Client: A phenylalanine on one strand of my target, a DUF2835 domain-containing protein from Gammaproteobacteria, sits at the center of the site my antibody Fv covers. What surrounds it?

The target is: MLNEVRFGLRISAEEYLRYYRGQARDALVTATDGRKVRFPAAALRRHVTREGISGFFVLRYDNRGKFHSLEREA

The starting design is: VH: QITLKESGPTLVKPTQTLTLTCTVSGFSLSSKLVNWIRQPPGKALEWLGVITPRGSTFYNAAFMSRLTITKDNSKNQVVLTMNNMDPVDTATYYCARLELLSSAYTFDYWGQGTLVTVSS VL: DIQMTQSPSSLSASVGDRVTITCKASQDIRNVVAWYQQKPGKAPKLLIYDASSRYTGVPDRFSGSGYGTDFTFTISSLQPEDIATYFCQQNKIMPFTFGQGTKLEIK

This is the structural model for those sequences.
């Protein structure tokens, strides 16, 4: 069974470029329920645009806490 | 012309469940996000939550234990359900469209609001 | 949660005056601020987004500025129809949060 965490992202293109240069392997976000959640920063790549990353996301992970997927809901 | 309109009961007793309906026109719920926002008398607006085109929901943590937002795209309706109402939940309730303007999501259209009073 | 602190809470001014309202965020939100006008008994209307961009159809007497934590909303020459409550809102981080509003009255 997969667990879900929901959050919004608003990352500028400049902020994303700092990740792209290899500054961090993980992204840290605050979920809507207040939890701080860490996931592979590479998962953001498919969601980047020229404007950066802006959207509503669902992170799914297994019972051991292992990353499964990051999907943009809007 | 884009419109949103809230409807439902204006008086609810403590512990009861509130159900409000937002009826939209001039846009599709399959393409736009709709939110519920409330304003207690004399206080700041409070964002309650949003439902996305795909039906995914994102709630304010302060309310998420008793809040449900659903929709019916074919009826142009978004429904707020809030359990266990209390007098402190007395507020004007708005639905509002959230739109990506430039690079930020912003509330571009609001309903007129409906006052819900919670008292015995 | 990000607190949006708005000042003043109320303001009286004359037609033609320059009116300035401020909003302070409890943490850096870059330019991700919107300003709304709400007349009594009416729905809020979007005026400004991204701190300084006017929404479609908004008169150019309304403007906004700021970046980071300090934001300003200005009416360059107050008109009688501008009687309303004005409030800021941050939309960088959920939950979206609002200033408590500034009630503007005409003398």
């Amino acid at each position: 069974m997969l667990n879900e965490v929901r959050f919004g992202l608003r990352i500028s293109a400049e902020e994303y470029l700092r990740y792209y240069r290899g500054q961090a392997r993980d992204a840290l976000v605050t979920a809507t329920d207040g939890r701080k959640v860490r996931f592979p920063a590479a998962a953001l790549r498919r969601h980047v645009t020229r404007e950066g990353i802006s959207g509503f996301f669902v992170l799914r992970y297994d019972n051991r806490g292992k990353f499964h997927s990051l999907e943009r809901e809007a | 012309q884009i419109t949103l309109k809230e409807s439902g009961p204006t008086l609810v007793k403590p512990t009861q469940t509130l159900t409000l309906t937002c009826t939209v026109s001039g846009f599709s719920l399959s393409s736009k996000l709709v939110n519920w926002i409330r304003q207690p008398p004399g206080k700041a607006l409070e964002w309650l939550g949003v439902i996305t085109p795909r039906g995914s929901t994102f709630y304010n943590a302060a309310f998420m234990s008793r809040l449900t937002i659903t929709k019916d795209n074919s009826k142009n309706q978004v429904v707020l359900t809030m359990n266990n109402m209390d007098p402190v939940d007395t507020a004007t309730y708005y639905c509002a469209r959230l739109e990506l303007l430039s690079s930020a999501y912003t509330f571009d259209y609001w309903g007129q609001g409906t006052l819900v009073t919670v008292s015995s | 949660d990000i607190q949006m602190t708005q000042s003043p809470s109320s303001l009286s001014a004359s037609v033609g005056d320059r009116v300035t309202i401020t909003c302070k965020a409890s943490q850096d939100i870059r330019n991700v601020v919107a300003w709304y006008q709400q007349k009594p008994g009416k729905a809020p209307k979007l005026l400004i987004y991204d701190a300084s961009s006017r929404y479609t159809g908004v008169p150019d007497r309304f403007s906004g500025s700021g970046y980071g934590t300090d934001f300003t909303f200005t009416i360059s020459s107050l008109q009688p129809e501008d009687i309303a409550t004005y409030f800021c809102q941050q939309n960088k981080i959920m939950p979206f949060t609002f200033g408590q509003g500034t009630k503007l009255e005409i003398k």

Consultant: That is target F56, ringed by heavy L33, V50, F58, L98 and Y105 and light M94 and F96. Elsewhere, target R6 hydrogen-bonds to CDR-H2, and target R10 meets CDR-H3 and the light chain. Numbering runs sequentially along each chain. All structures and outcomes here are model predictions, untested by experiment.

Client: Relative to the start, is heavy S103L/light M94L a tighter or a looser binder?

Consultant: Tighter, by prediction. In CDR-H3, heavy L103 gives up serine's side-chain hydrogen bond to target R10, keeps the backbone bonds to target R10 and S54, and now rests against both, plus E51 and G52. In CDR-L3, light L94 stays on target T32 and F56 while trading F7 for G8. Extra buried surface may explain the gain, though neither substitution is isolated. This candidate becomes the parent sequence.

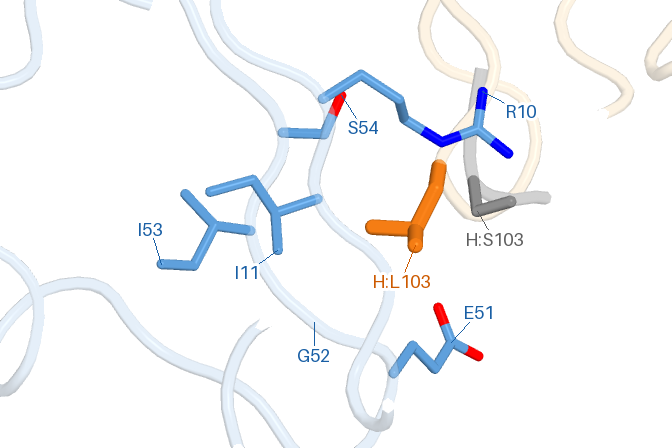
Heavy S103L, with the old side chain gray, the new one orange, and target residues including R10, E51, G52 and S54 blue. Here and below, any dashes link polar atoms that lie close in one sampled model; a bond that most other predictions lack is treated as absent in the text.

Client: Does heavy S56Y/F58W enhance binding?

Consultant: No, it sharply reduces predicted binding. In the parent sequence's CDR-H2, heavy S56 hydrogen-bonds to target R6, and heavy F58 lies against target R6, F56, F57 and E73. Two larger side chains may crowd this patch, but the candidate cannot be placed reliably.

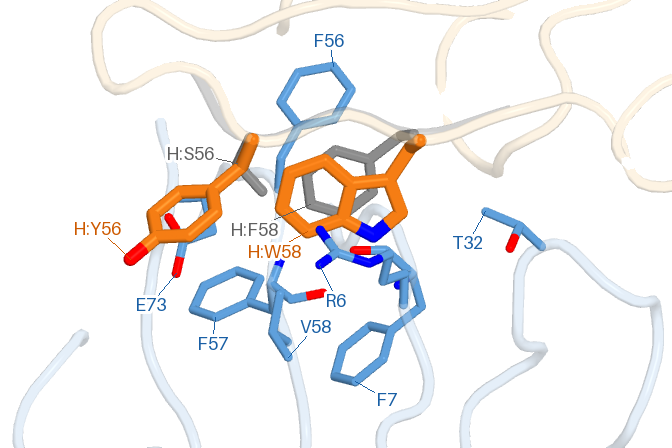
Heavy S56Y/F58W overlaid on the parent's pose, near target R6, F56, F57 and E73.

Client: Is light R30E likely to strengthen binding?

Consultant: No, it is predicted to be about neutral. Light R30, in CDR-L1, hydrogen-bonds to target S12 and forms a salt bridge with target E15. Glutamate pairs with target R10 instead, but sits near the negative E15, and light D50 loses its own bridge to R10. The gains and losses plausibly cancel, and the parent sequence stays.

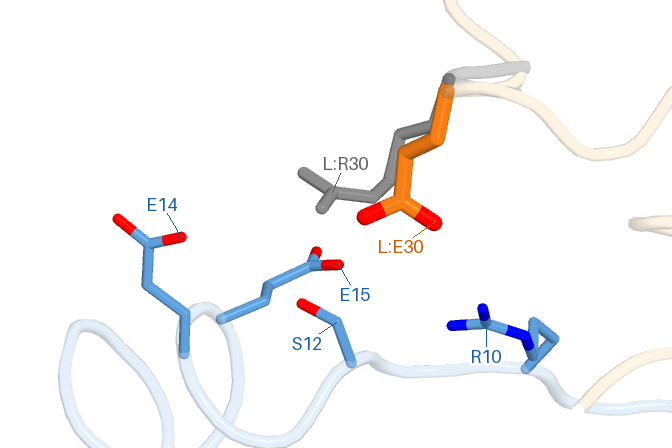
Light R30E beside target R10, S12, E14 and E15.

Client: Is heavy L33A/light L94S likely to make the antibody stickier?

Consultant: No, it is expected to be far less sticky. Heavy L33, in CDR-H1, touches target F56 and A74, while light L94 touches target G8, T32 and F56. No dependable pose emerges, but shrinking both leucines presumably strips hydrophobic cover from the central ring.

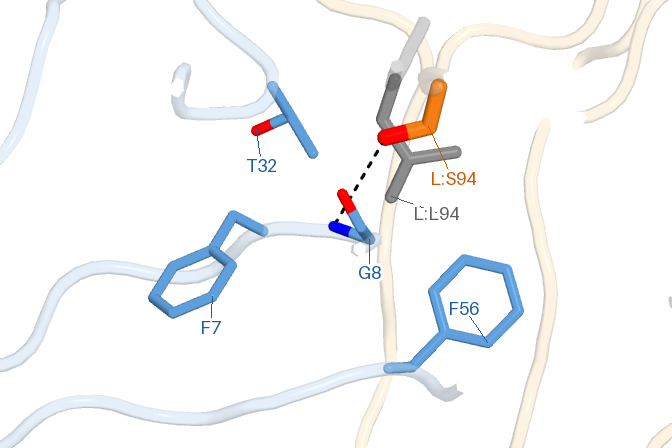
Light L94S beside target F7, G8, T32 and F56.

Client: Is heavy F58W/S102G worth synthesizing if I want tighter binding?

Consultant: No, it is predicted to bind much worse, and its placement is uncertain. Heavy S102, in CDR-H3, only grazes target E51, whereas heavy F58 is well packed. Tryptophan may fit poorly, or glycine may loosen the loop; this pair cannot separate the two.

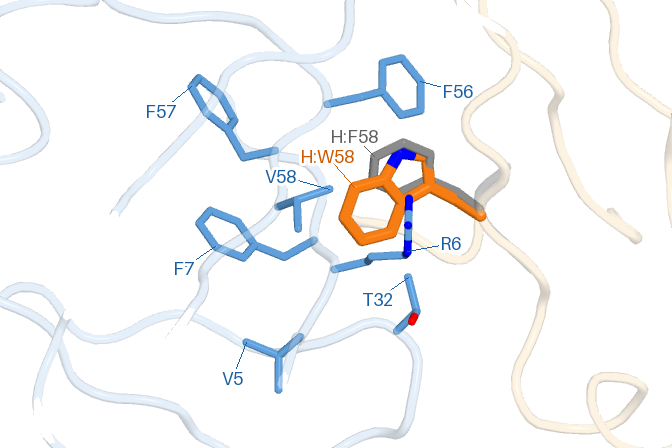
Heavy F58W overlaid on the parent's pose, near target R6, F56, F57 and V58.

Client: Against the parent sequence, is heavy L33F/R54N tighter or looser?

Consultant: Far looser in the model, with no trustworthy pose. Phenylalanine adds rigid bulk where heavy L33 meets target F56 and A74, and asparagine removes the charge that heavy R54, in CDR-H2, pairs with target E73. Either could contribute.

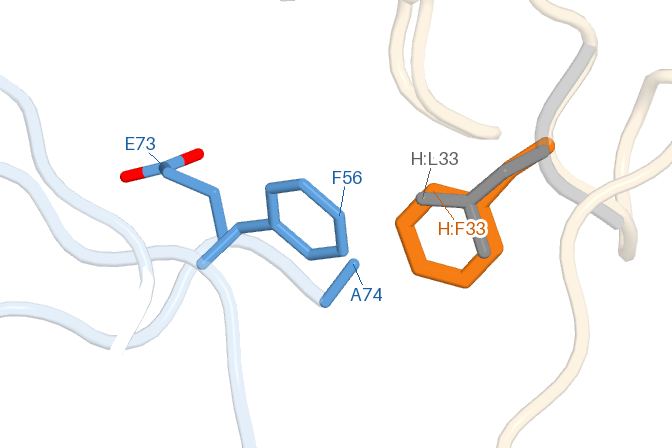
Heavy L33F overlaid on the parent's pose, near target F56, E73 and A74.

Client: Does heavy R54W/F58H enhance binding?

Consultant: No, computed binding falls steeply. Tryptophan cannot form the salt bridge to target E73, and histidine offers a smaller, more polar ring to target F56 and F57. That reasoning rests on the old contacts, since the new ones are unresolved.

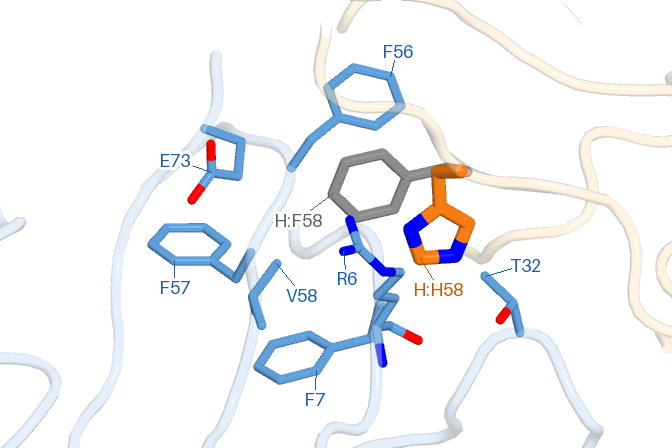
Heavy F58H overlaid on the parent's pose, near target R6, F56, F57 and E73.

Client: Is heavy F58V alone likely to strengthen binding?

Consultant: No, it is predicted to weaken it greatly, leaving no well-defined complex. Here the loss belongs to one position. Valine is hydrophobic, but probably too short to span the surface from target R6 to F56 as the flat ring does.

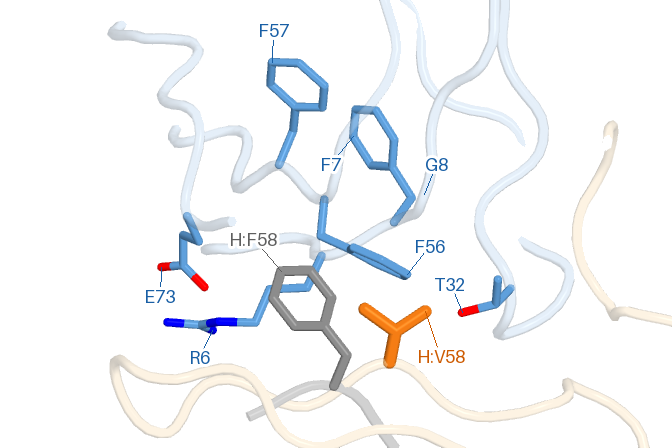
Heavy F58V beside target R6, F56, F57 and E73.

Client: Is heavy F58W by itself likely to make the antibody stickier?

Consultant: No, much less sticky, the model suggests. Tryptophan keeps the contacts with target R6, F56, F57 and E73 and adds V58, so the contacts do not explain the loss. An awkward fit is one possibility. This substitution could suffice to account for both earlier pairs containing it.

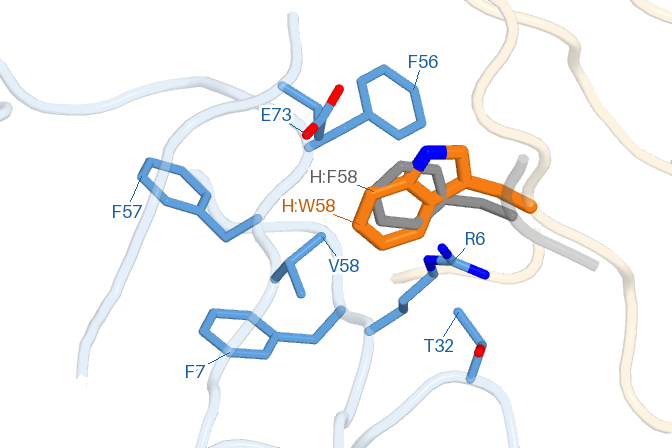
Heavy F58W beside target R6, F56, F57, V58 and E73.

Client: Is heavy F58R/light V32D worth making for tighter binding?

Consultant: No, expect far weaker binding. Light V32, in CDR-L1, leans on target R10. Aspartate could in principle pair with that arginine, but there is no credible pose to show it. Meanwhile, heavy R58 would replace a packed ring with positive charge beside target R6, which may repel it.

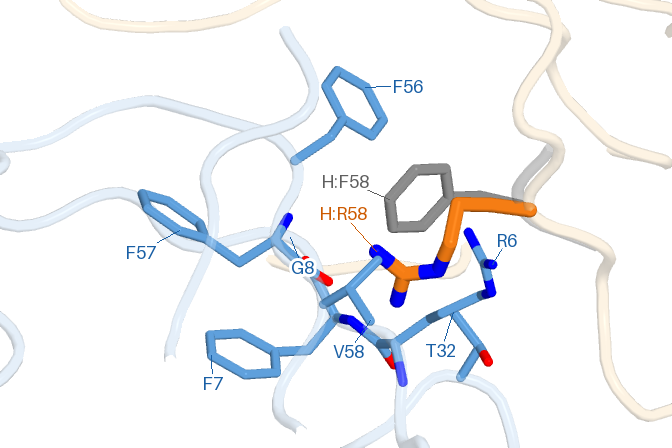
Heavy F58R overlaid on the parent's pose, near target R6, F56 and F57.

Client: Is heavy F58Y tighter or looser than the parent sequence?

Consultant: Looser by prediction, though less drastically than valine or tryptophan. Tyrosine retains much of the packing and hydrogen-bonds to target E73 and the backbone of target F57. However, heavy S56 and T57 both lose their hydrogen bonds to target R6. Accommodating the hydroxyl seems to disturb the neighbors more than the new bonds repay.

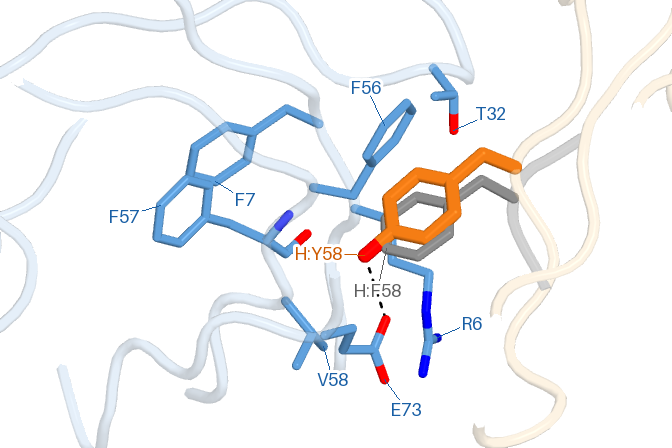
Heavy F58Y beside target R6, F7, T32, F56, F57 and E73.

Client: Does heavy F58E enhance binding?

Consultant: No, modeled binding drops severely, and no pose is convincing. Although target R6 offers an opposite charge, glutamate would forfeit the aromatic packing and approach target E73. Partly burying a carboxylate there is probably costly.

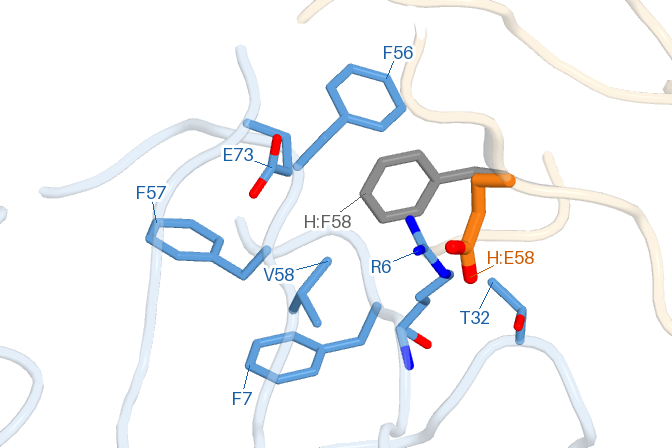
Heavy F58E overlaid on the parent's pose, near target R6, F56, F57 and E73.

Client: Is heavy F58Y/Y105F likely to strengthen binding?

Consultant: No, the prediction is much weaker binding, without a settled geometry. Heavy Y105, in CDR-H3, lies along target S54, G55 and F56 and hydrogen-bonds to the backbone of target A74, which phenylalanine cannot do. Heavy F58Y is already unfavorable alone, so this does not reveal what heavy Y105F does independently.

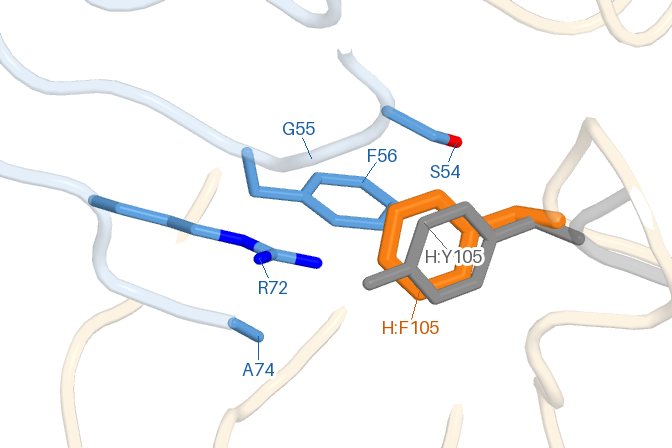
Heavy Y105F overlaid on the parent's pose, near target S54, G55, F56 and A74.

Client: Would heavy T52K make the antibody stickier?

Consultant: No, it is computed to be far less sticky. Heavy T52 is a compact CDR-H2 residue against target A74. Long, charged lysine may lack room there despite nearby target E73, though its position cannot be established.

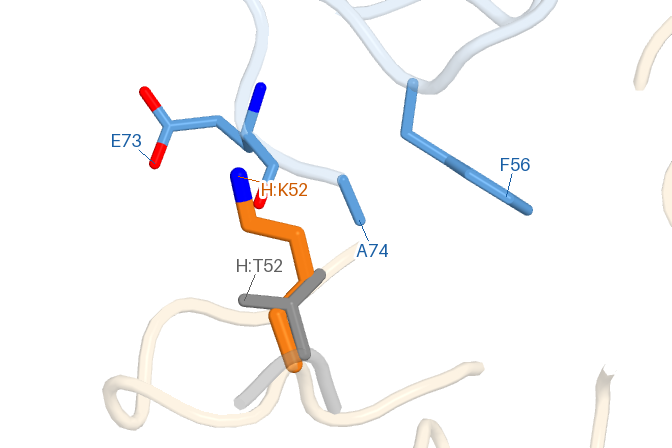
Heavy T52K overlaid on the parent's pose, near target F56, E73 and A74.

Client: Is heavy R54Q/L100Y worth synthesizing?

Consultant: No, its predicted binding is far worse. Glutamine removes the charge facing target E73, while tyrosine enlarges a CDR-H3 residue that only brushes target S54 and R72. Without a reliable structure, lost attraction and added crowding both remain possible.

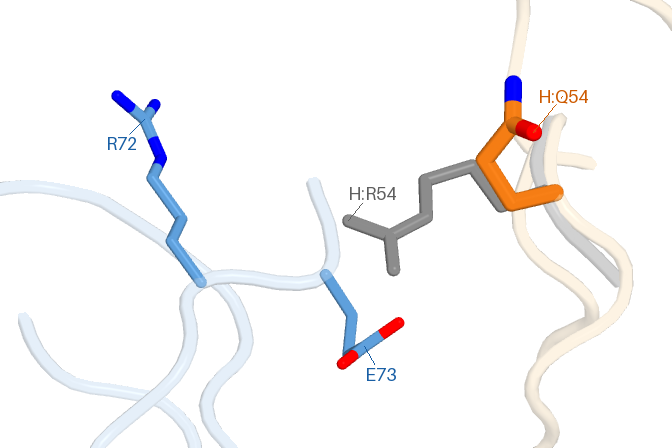
Heavy R54Q overlaid on the parent's pose, near target R72 and E73.

Client: Is heavy R54K/Y105F a tighter or a looser binder?

Consultant: Tighter, according to the model. Heavy K54 stays positive but exchanges the salt bridge with target E73 for a hydrogen bond to the backbone of target R72. Heavy F105 loses the bond to target A74 yet still covers target S54, G55 and F56, and heavy L103 gains contact with target I53. The hydroxyl appears dispensable in this setting, but neither substitution can take sole credit. Both join the parent sequence.

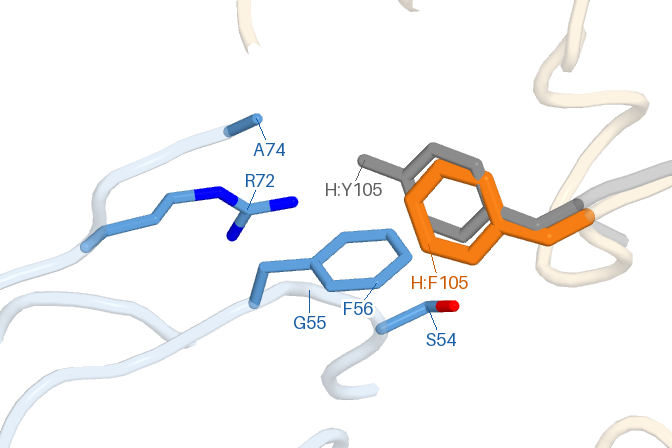
Heavy Y105F beside target S54, G55, F56, R72 and A74.

Client: Does light F96Y enhance binding?

Consultant: Yes, it enhances predicted binding and is carried forward. Light F96, in CDR-L3, sits against target F56, whereas tyrosine only skims it, and light K92 loses a hydrogen bond to the backbone of target R10. These contact changes do not explain the improvement.

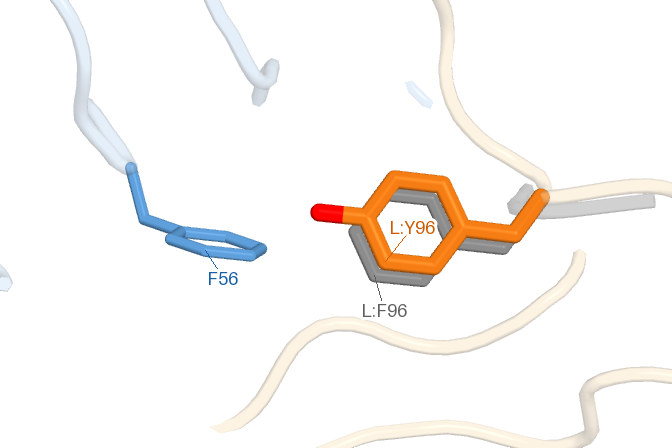
Light F96Y beside target F56.

Client: Which candidate is best overall?

Consultant: The one carrying heavy R54K/S103L/Y105F and light M94L/F96Y. It is predicted to bind far better than the start, with a confidently modeled interface.

Its sequence is: VH: QITLKESGPTLVKPTQTLTLTCTVSGFSLSSKLVNWIRQPPGKALEWLGVITPKGSTFYNAAFMSRLTITKDNSKNQVVLTMNNMDPVDTATYYCARLELLSLAFTFDYWGQGTLVTVSS VL: DIQMTQSPSSLSASVGDRVTITCKASQDIRNVVAWYQQKPGKAPKLLIYDASSRYTGVPDRFSGSGYGTDFTFTISSLQPEDIATYFCQQNKILPYTFGQGTKLEIK

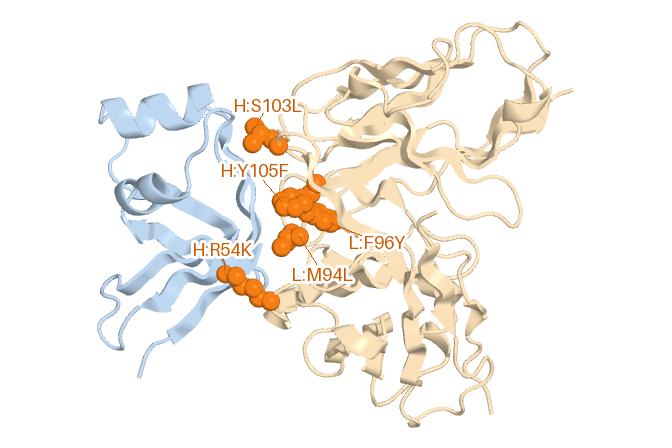
The whole final complex, with the target pale blue, the binder pale orange, and side chains that differ from the start as orange spheres.

Client: So what does this target want from a binder?

Consultant: The predictions favor a hydrophobic collar around target F56, built from heavy L33, V50, F58, L98 and F105 and light L94. Heavy position 58 shows the clearest preference: phenylalanine beats valine, tryptophan, tyrosine and glutamate in direct comparisons. Nearby, they favor compact threonine at heavy 52 and, apparently, intact hydrogen bonds from heavy S56 and T57 to target R6. Light 96 does better as tyrosine, for reasons the contacts leave open.

Around target R10, the favored design keeps light V32 and the light D50 salt bridge, while heavy L103 combines backbone hydrogen bonds with packing along target E51 through S54. A positive residue at heavy 54 also looks suitable. The preferences at heavy 54, 103 and 105 and light 94 rest on paired substitutions, so they are less certain.

The predictions argue against replacing heavy F58, putting lysine at heavy 52, or shrinking heavy L33 and light L94 together. They also caution against judging a substitution by its added contacts, since a side chain can touch more of this target and still lower the expected affinity.